# An antibody Fv against the helical surface of RecX

The binder covered a mostly helical surface of the regulatory protein RecX from Betaproteobacteria, where exposed hydrophobic patches lay among charged side chains.

Target sequence: MPMAPLTLRGKALAWLAQREHSKLELQQKLERYAQRVQANPDDIAPVIDALEAAGHLSETRFIESRVNARLSRFGNRRIEQELRAKGVAPDETLRAQLRDSELMRARRVFEAKFGRQGDRDSAESSHPASKPSPQLRARQARFLAARGFSAATVAQVLKGAGVAEEASEEEEVG

Starting Fv: VH: EVQLVESGGGLVQPGGSLRLSCAASGFFFSVGAIHWVRQAPGKGLEWVAGIRLLNSETYYADSVKGRFTISADTSKNTAYLQMNSLRAEDTAVYYCARESPNSPIQLDYWGQGTLVTVSS VL: DIQMTQSPSSLSASVGDRVTITCRASQDVLLSLAWYQQKPGKAPKLLISWAYRLQSGVPSRFSGSGSGTDFTLTISSLQPEDFATYYCQQSTGGLWTFGQGTKVEIK

Binder residues carry H: for the heavy chain or L: for the light chain, and unprefixed residues belong to RecX. Numbering is sequential along each chain rather than by an antibody scheme. All structures and binding effects here were inferred by computation, and none was measured.

## The central charges and their surroundings

The first mutant combined H:R52->K with L:L31->F. In CDR-H2, H:R52 lay against R61 and formed a salt bridge with E64, while L:L31 only grazed A17. Our model estimated that the pair greatly diminished binding, so the starting Fv remained the parent sequence. No reliable pose emerged. Lysine keeps the charge but may lack the reach and geometry of arginine, although the light-chain swap could also have been responsible.

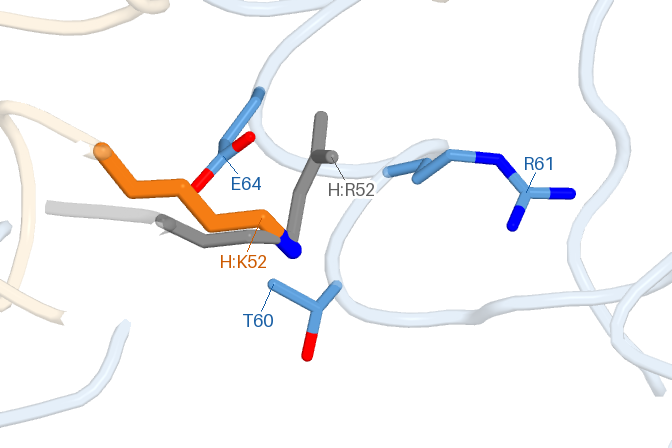
H:R52->K is shown near T60, R61 and E64, with the old side chain gray, the new one orange and target residues blue. Dashes in these pictures mark polar contacts in a single prediction; the text counts only contacts that most of the models share.

Next came H:V31->L with L:G93->R. In CDR-H1, H:V31 touched V67 and made a backbone hydrogen bond to N68; in CDR-L3, L:G93 bonded to A54 backbone to backbone. This mutant was predicted to associate more readily and became the parent sequence. Those contacts persisted, and leucine added packing against N68, L71 and L94. Greater hydrophobic burial may have helped, but the swaps were not separated here.

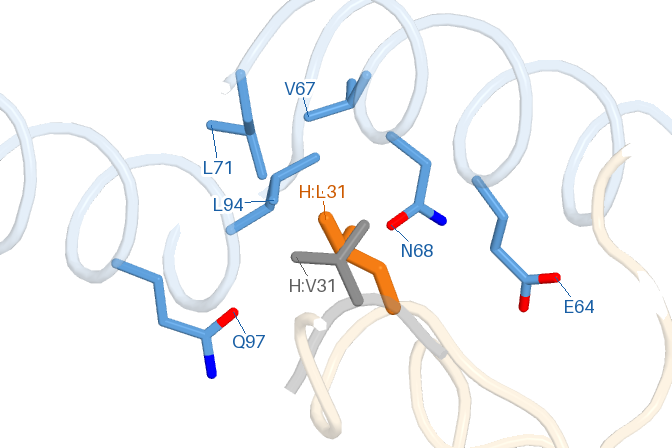
H:V31->L is shown among V67, N68, L71 and L94.

H:P104->S changed a CDR-H3 proline resting on E20 and R61. Engagement was expected to be preserved, and the swap was not carried forward. Serine hydrogen-bonded to E20 and still met R61, while H:L31 lost L94, perhaps an even trade.

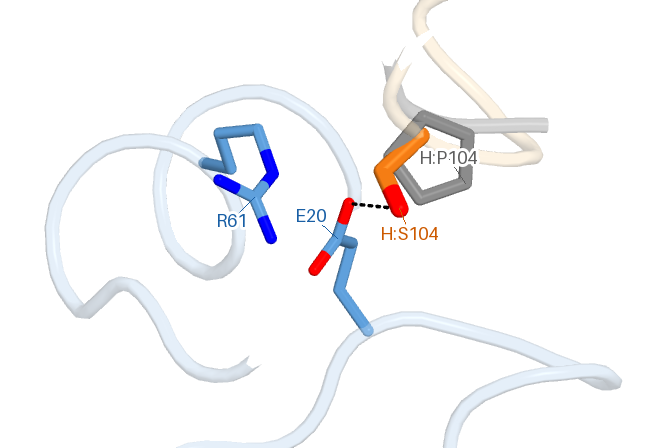
H:P104->S is shown beside E20 and R61.

H:R52->G and L:V29->I replaced the arginine paired with E64 and a valine that brushed H56. The computed classification was strongly affinity-reducing, and both were dropped. The complex could not be placed confidently. Glycine cannot form the salt bridge, and since both mutants lacking H:R52 fared badly, its loss seemed the likelier cause.

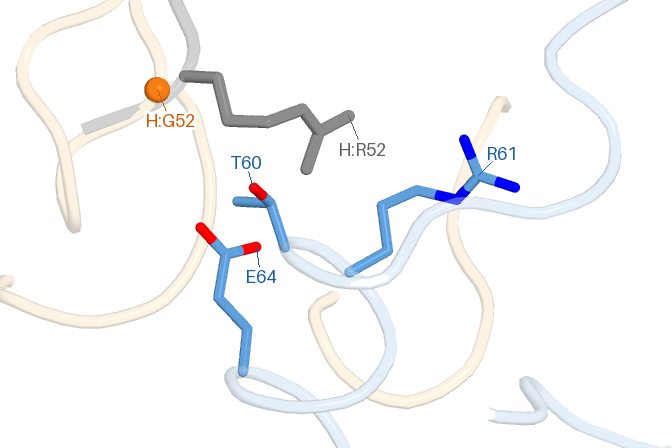
H:R52->G is shown with T60, R61 and E64.

## CDR-L1 and the patch around L13

L:L30->F altered a leucine lying against R9, L13 and H56. Our model estimated essentially no change in binding, and the parent sequence stood. Phenylalanine met the same residues, so its extra bulk apparently found nothing more to cover.

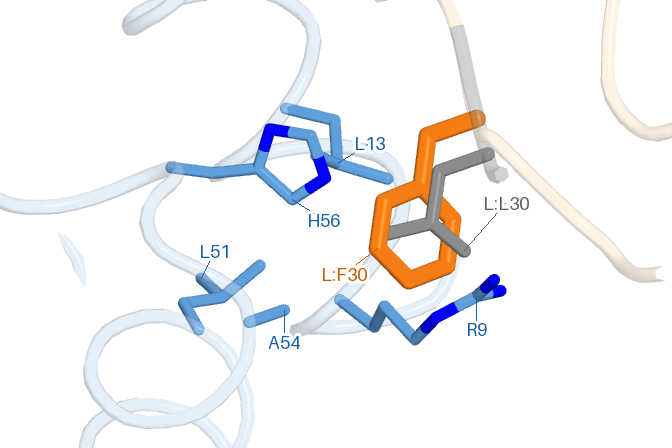
L:L30->F is shown facing R9, L13 and H56.

Another mutant joined H:L31->V to L:L30->M. The heavy-chain leucine touched V67, N68, L71 and L94, and the light-chain one R9, L13 and H56. The mutant was modelled as associating about as readily as the parent sequence and was set aside. Valine retained only V67, whereas methionine added L51. Either the effects cancelled or both were small.

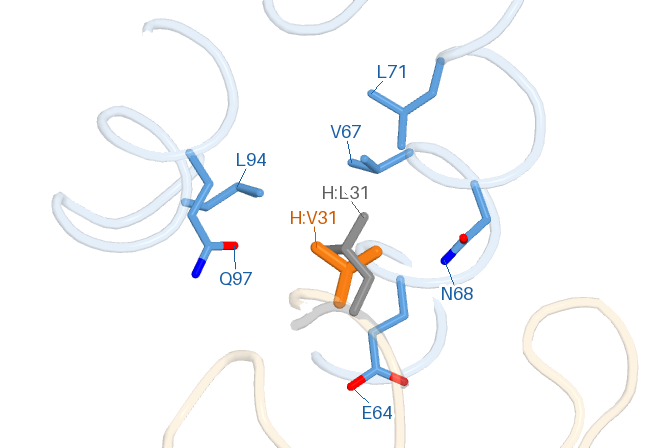
H:L31->V is shown among V67, N68, L71 and L94.

L:L30->D and L:W50->V replaced that same light-chain leucine and a CDR-L2 tryptophan covering L16 and A17. Predicted engagement was preserved, and neither swap was kept. Valine reached only A17. Aspartate still touched L13 and formed a salt bridge with R9, while L:D28 lost its own. Passing R9 between carboxylates may have cushioned the change.

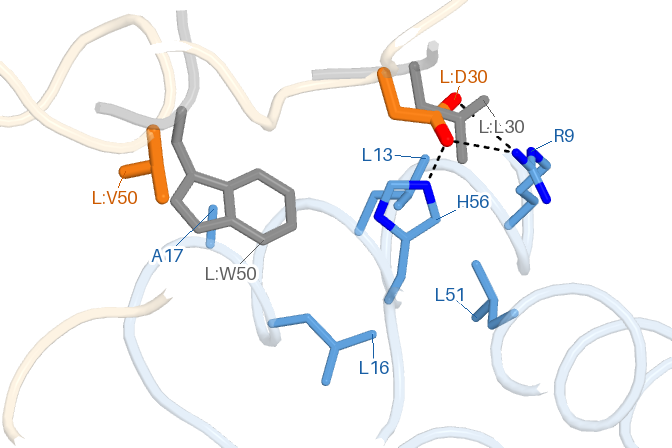
L:L30->D and L:W50->V are shown with R9, L13, L16 and A17.

## The heavy chain around L71 and L94

H:F28->L changed a CDR-H1 ring that leaned on L71. It was classed as affinity-reducing in the prediction and discarded. Leucine still touched L71, but H:L54 lost L94, suggesting that the larger ring helped seat the neighbouring loops.

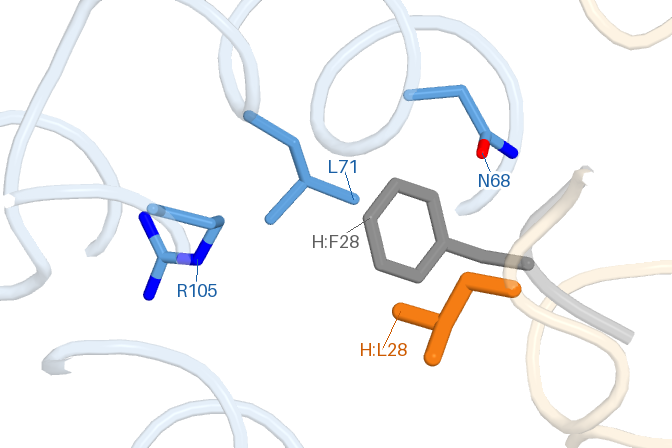
H:F28->L is shown near N68, L71 and R105.

H:L54->F came with L:R53->N. The leucine nestled among T60, I63, E64 and L94, while the arginine skimmed A17 and Q18. Our model estimated diminished binding, and the parent sequence was retained. Asparagine hydrogen-bonded to the A17 backbone, but phenylalanine kept only T60 and L94. H:N55 lost its hydrogen bond to T60, and H:L31 lost its N68 bond and L94 contact. The ring may have fitted this hollow poorly, though it was not tested alone.

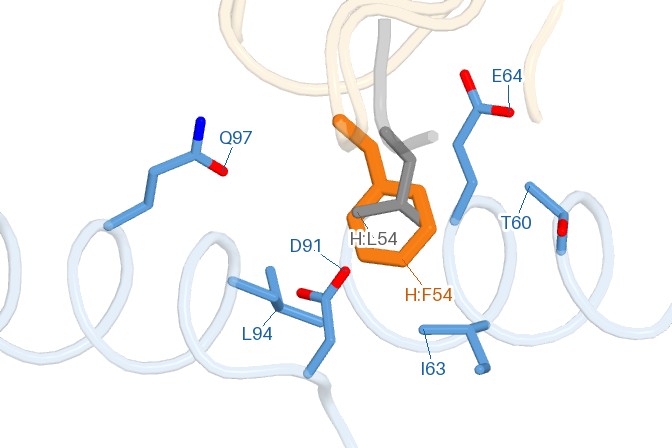
H:L54->F is shown among T60, I63, E64 and L94.

H:S30->F replaced a serine hydrogen-bonded to Q97. The mutant was predicted to associate more readily and became the parent sequence. The ring lay against L71 and Q97. H:L31 gained E64 but lost L94 and its backbone bond to N68, and H:P101 lost a backbone bond to S65. Burying nonpolar surface probably outweighed these losses.

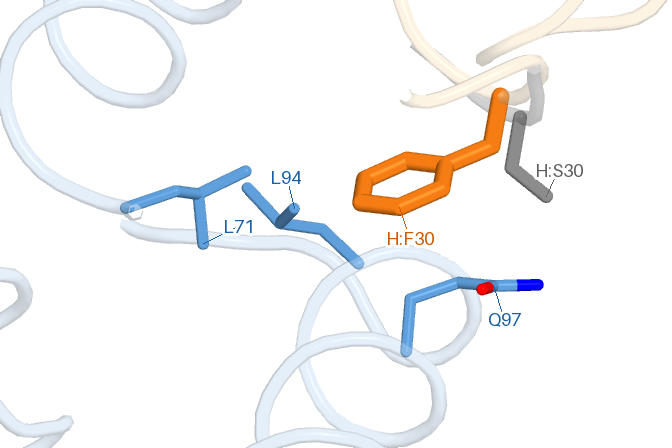
H:S30->F is shown with L71, L94 and Q97.

## CDR-H3 and the edge at R9

H:P101->A was paired with L:D28->N. The proline sat against E64 and N68, and the aspartate formed a salt bridge with R9. The computed verdict was affinity-reducing, so neither was adopted. Alanine kept both contacts and L:S32 gained a hydrogen bond to H56, but asparagine scarcely reached R9. The missing charge seemed the likelier cause, although a more flexible CDR-H3 could have contributed.

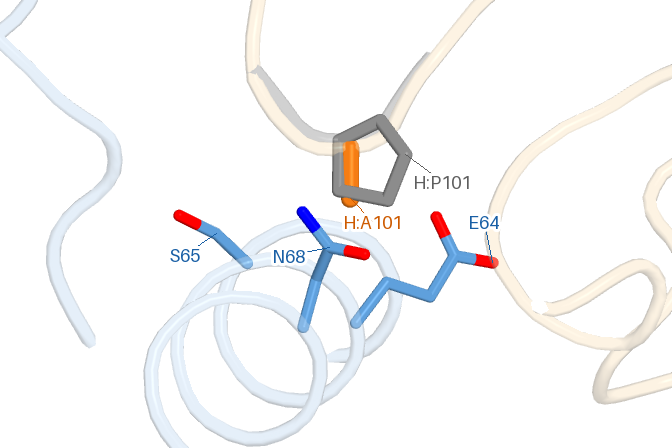
H:P101->A is shown beside E64, S65 and N68.

H:L31->S and H:P104->E changed a leucine touching E64, V67 and N68 and a proline touching E20. Our model estimated sharply diminished binding, and both were dropped. With no dependable pose, the cause stayed uncertain. Glutamate may have repelled E20, and serine may have given up packing that leucine or valine supplied.

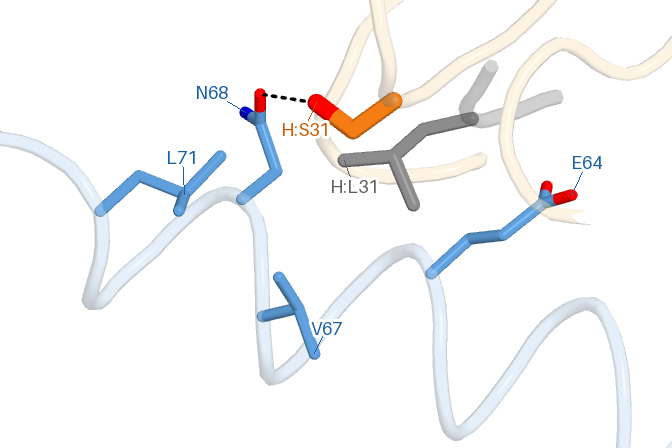
H:L31->S is shown with E64, V67, N68 and L71.

L:D28->W replaced the salt-bridge partner of R9. Engagement was expected to be severely impaired, and the aspartate stayed. Tryptophan merely brushed L13, and H:R52 lost contact with T60. As with asparagine, R9 lost its carboxylate partner, and the bulky ring may have added a further penalty.

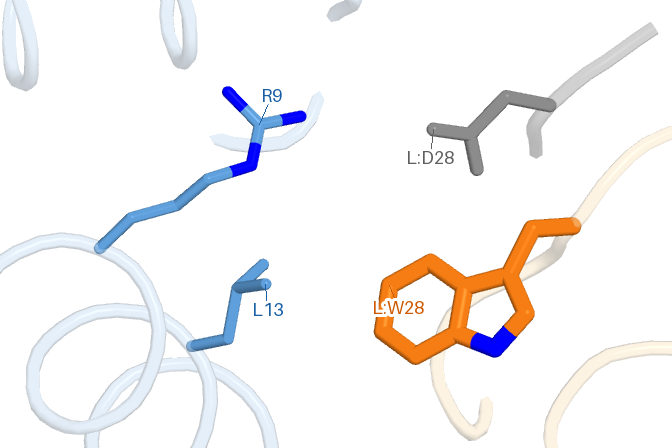
L:D28->W is shown near R9 and L13.

H:P104->S was then combined with H:I105->L. The proline rested on E20, while the isoleucine made only glancing contact with H56 and R61. The mutant was modelled as associating more readily and became the parent sequence. Serine hydrogen-bonded to E20, and both new residues packed against R61. H:P101 regained its S65 bond but lost N68, and H:L31 lost E64. Serine alone had been neutral in an earlier background, so the gain probably needed the leucine or the combination.

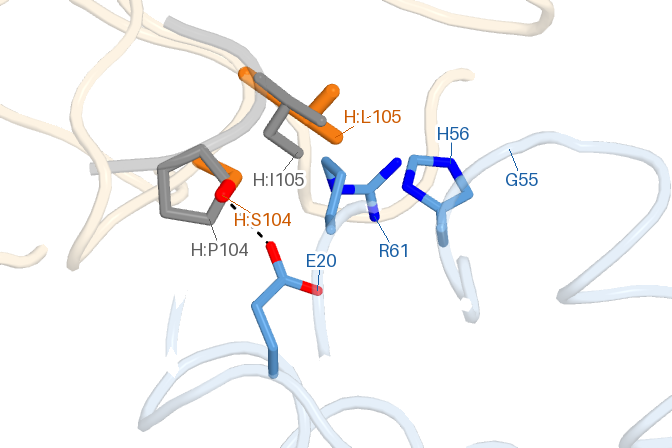
H:P104->S and H:I105->L are shown with E20, H56 and R61.

## The light chain around A54 and L51

L:R93->G reverted an arginine that packed against A54 and shared a backbone hydrogen bond with it. The prediction classed this as affinity-neutral, and arginine was retained. Glycine kept the hydrogen bond, suggesting that the side chain added little.

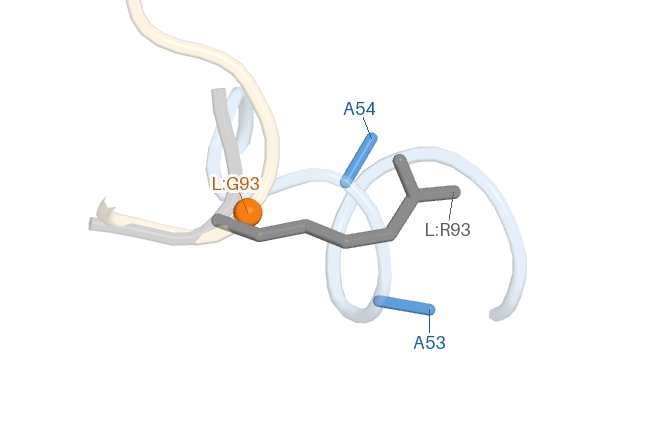
L:R93->G is shown beside A53 and A54.

H:L31->V and L:L30->M were tried again, now that the heavy-chain leucine touched V67 and N68 and the light-chain one L13 and H56. Our model estimated no appreciable change in binding, and the parent sequence stood. Valine met E64 and N68, and methionine added R9 and L51. Elsewhere, H:F28 reached R105 and hydrogen bonds formed to E64 and Q97, while H:R52 lost some packing. The rearranged contacts appeared roughly equivalent.

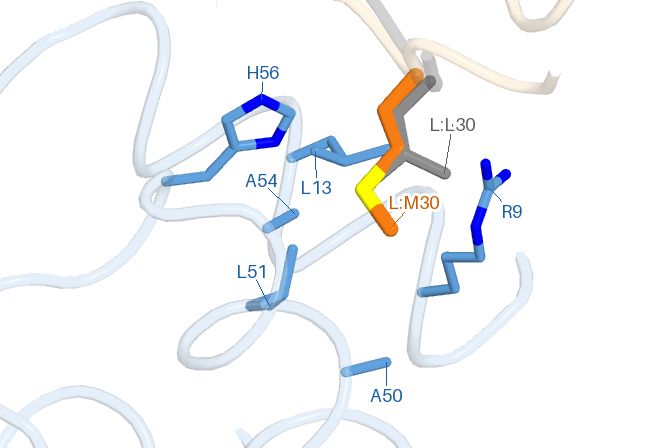
L:L30->M is shown among R9, L13, L51 and H56.

## The whole interface

The best design carried H:S30->F, H:V31->L, H:P104->S, H:I105->L and L:G93->R. It was predicted to bind far better than the starting Fv, with moderate confidence in the modelled interface.

Final Fv: VH: EVQLVESGGGLVQPGGSLRLSCAASGFFFFLGAIHWVRQAPGKGLEWVAGIRLLNSETYYADSVKGRFTISADTSKNTAYLQMNSLRAEDTAVYYCARESPNSSLQLDYWGQGTLVTVSS VL: DIQMTQSPSSLSASVGDRVTITCRASQDVLLSLAWYQQKPGKAPKLLISWAYRLQSGVPSRFSGSGSGTDFTLTISSLQPEDFATYYCQQSTRGLWTFGQGTKVEIK

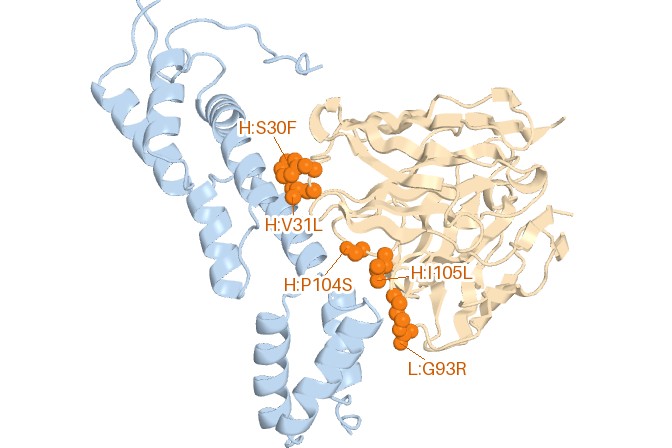
The whole final complex is shown with RecX pale blue, the binder pale orange and side chains that differ from the start as orange spheres.

The predictions favored two charged anchors: an acid facing R9, supplied by L:D28, and arginine at H:52 facing E64, although that arginine was never swapped alone. They favored phenylalanines at H:28 and H:30 over L71 and, less certainly, leucine at H:54. In CDR-H3, they preferred serine at H:104 together with leucine at H:105, against E20 and R61.

L:30 and L:93 tolerated varied side chains, and in paired swaps H:31 and L:50 accepted valine. The predictions argued against leaving R9 without an acid, replacing H:R52 or trimming H:F28 to leucine. On the weaker evidence of double mutants, they also disfavored a ring at H:54, and serine at H:31 combined with an acid beside E20.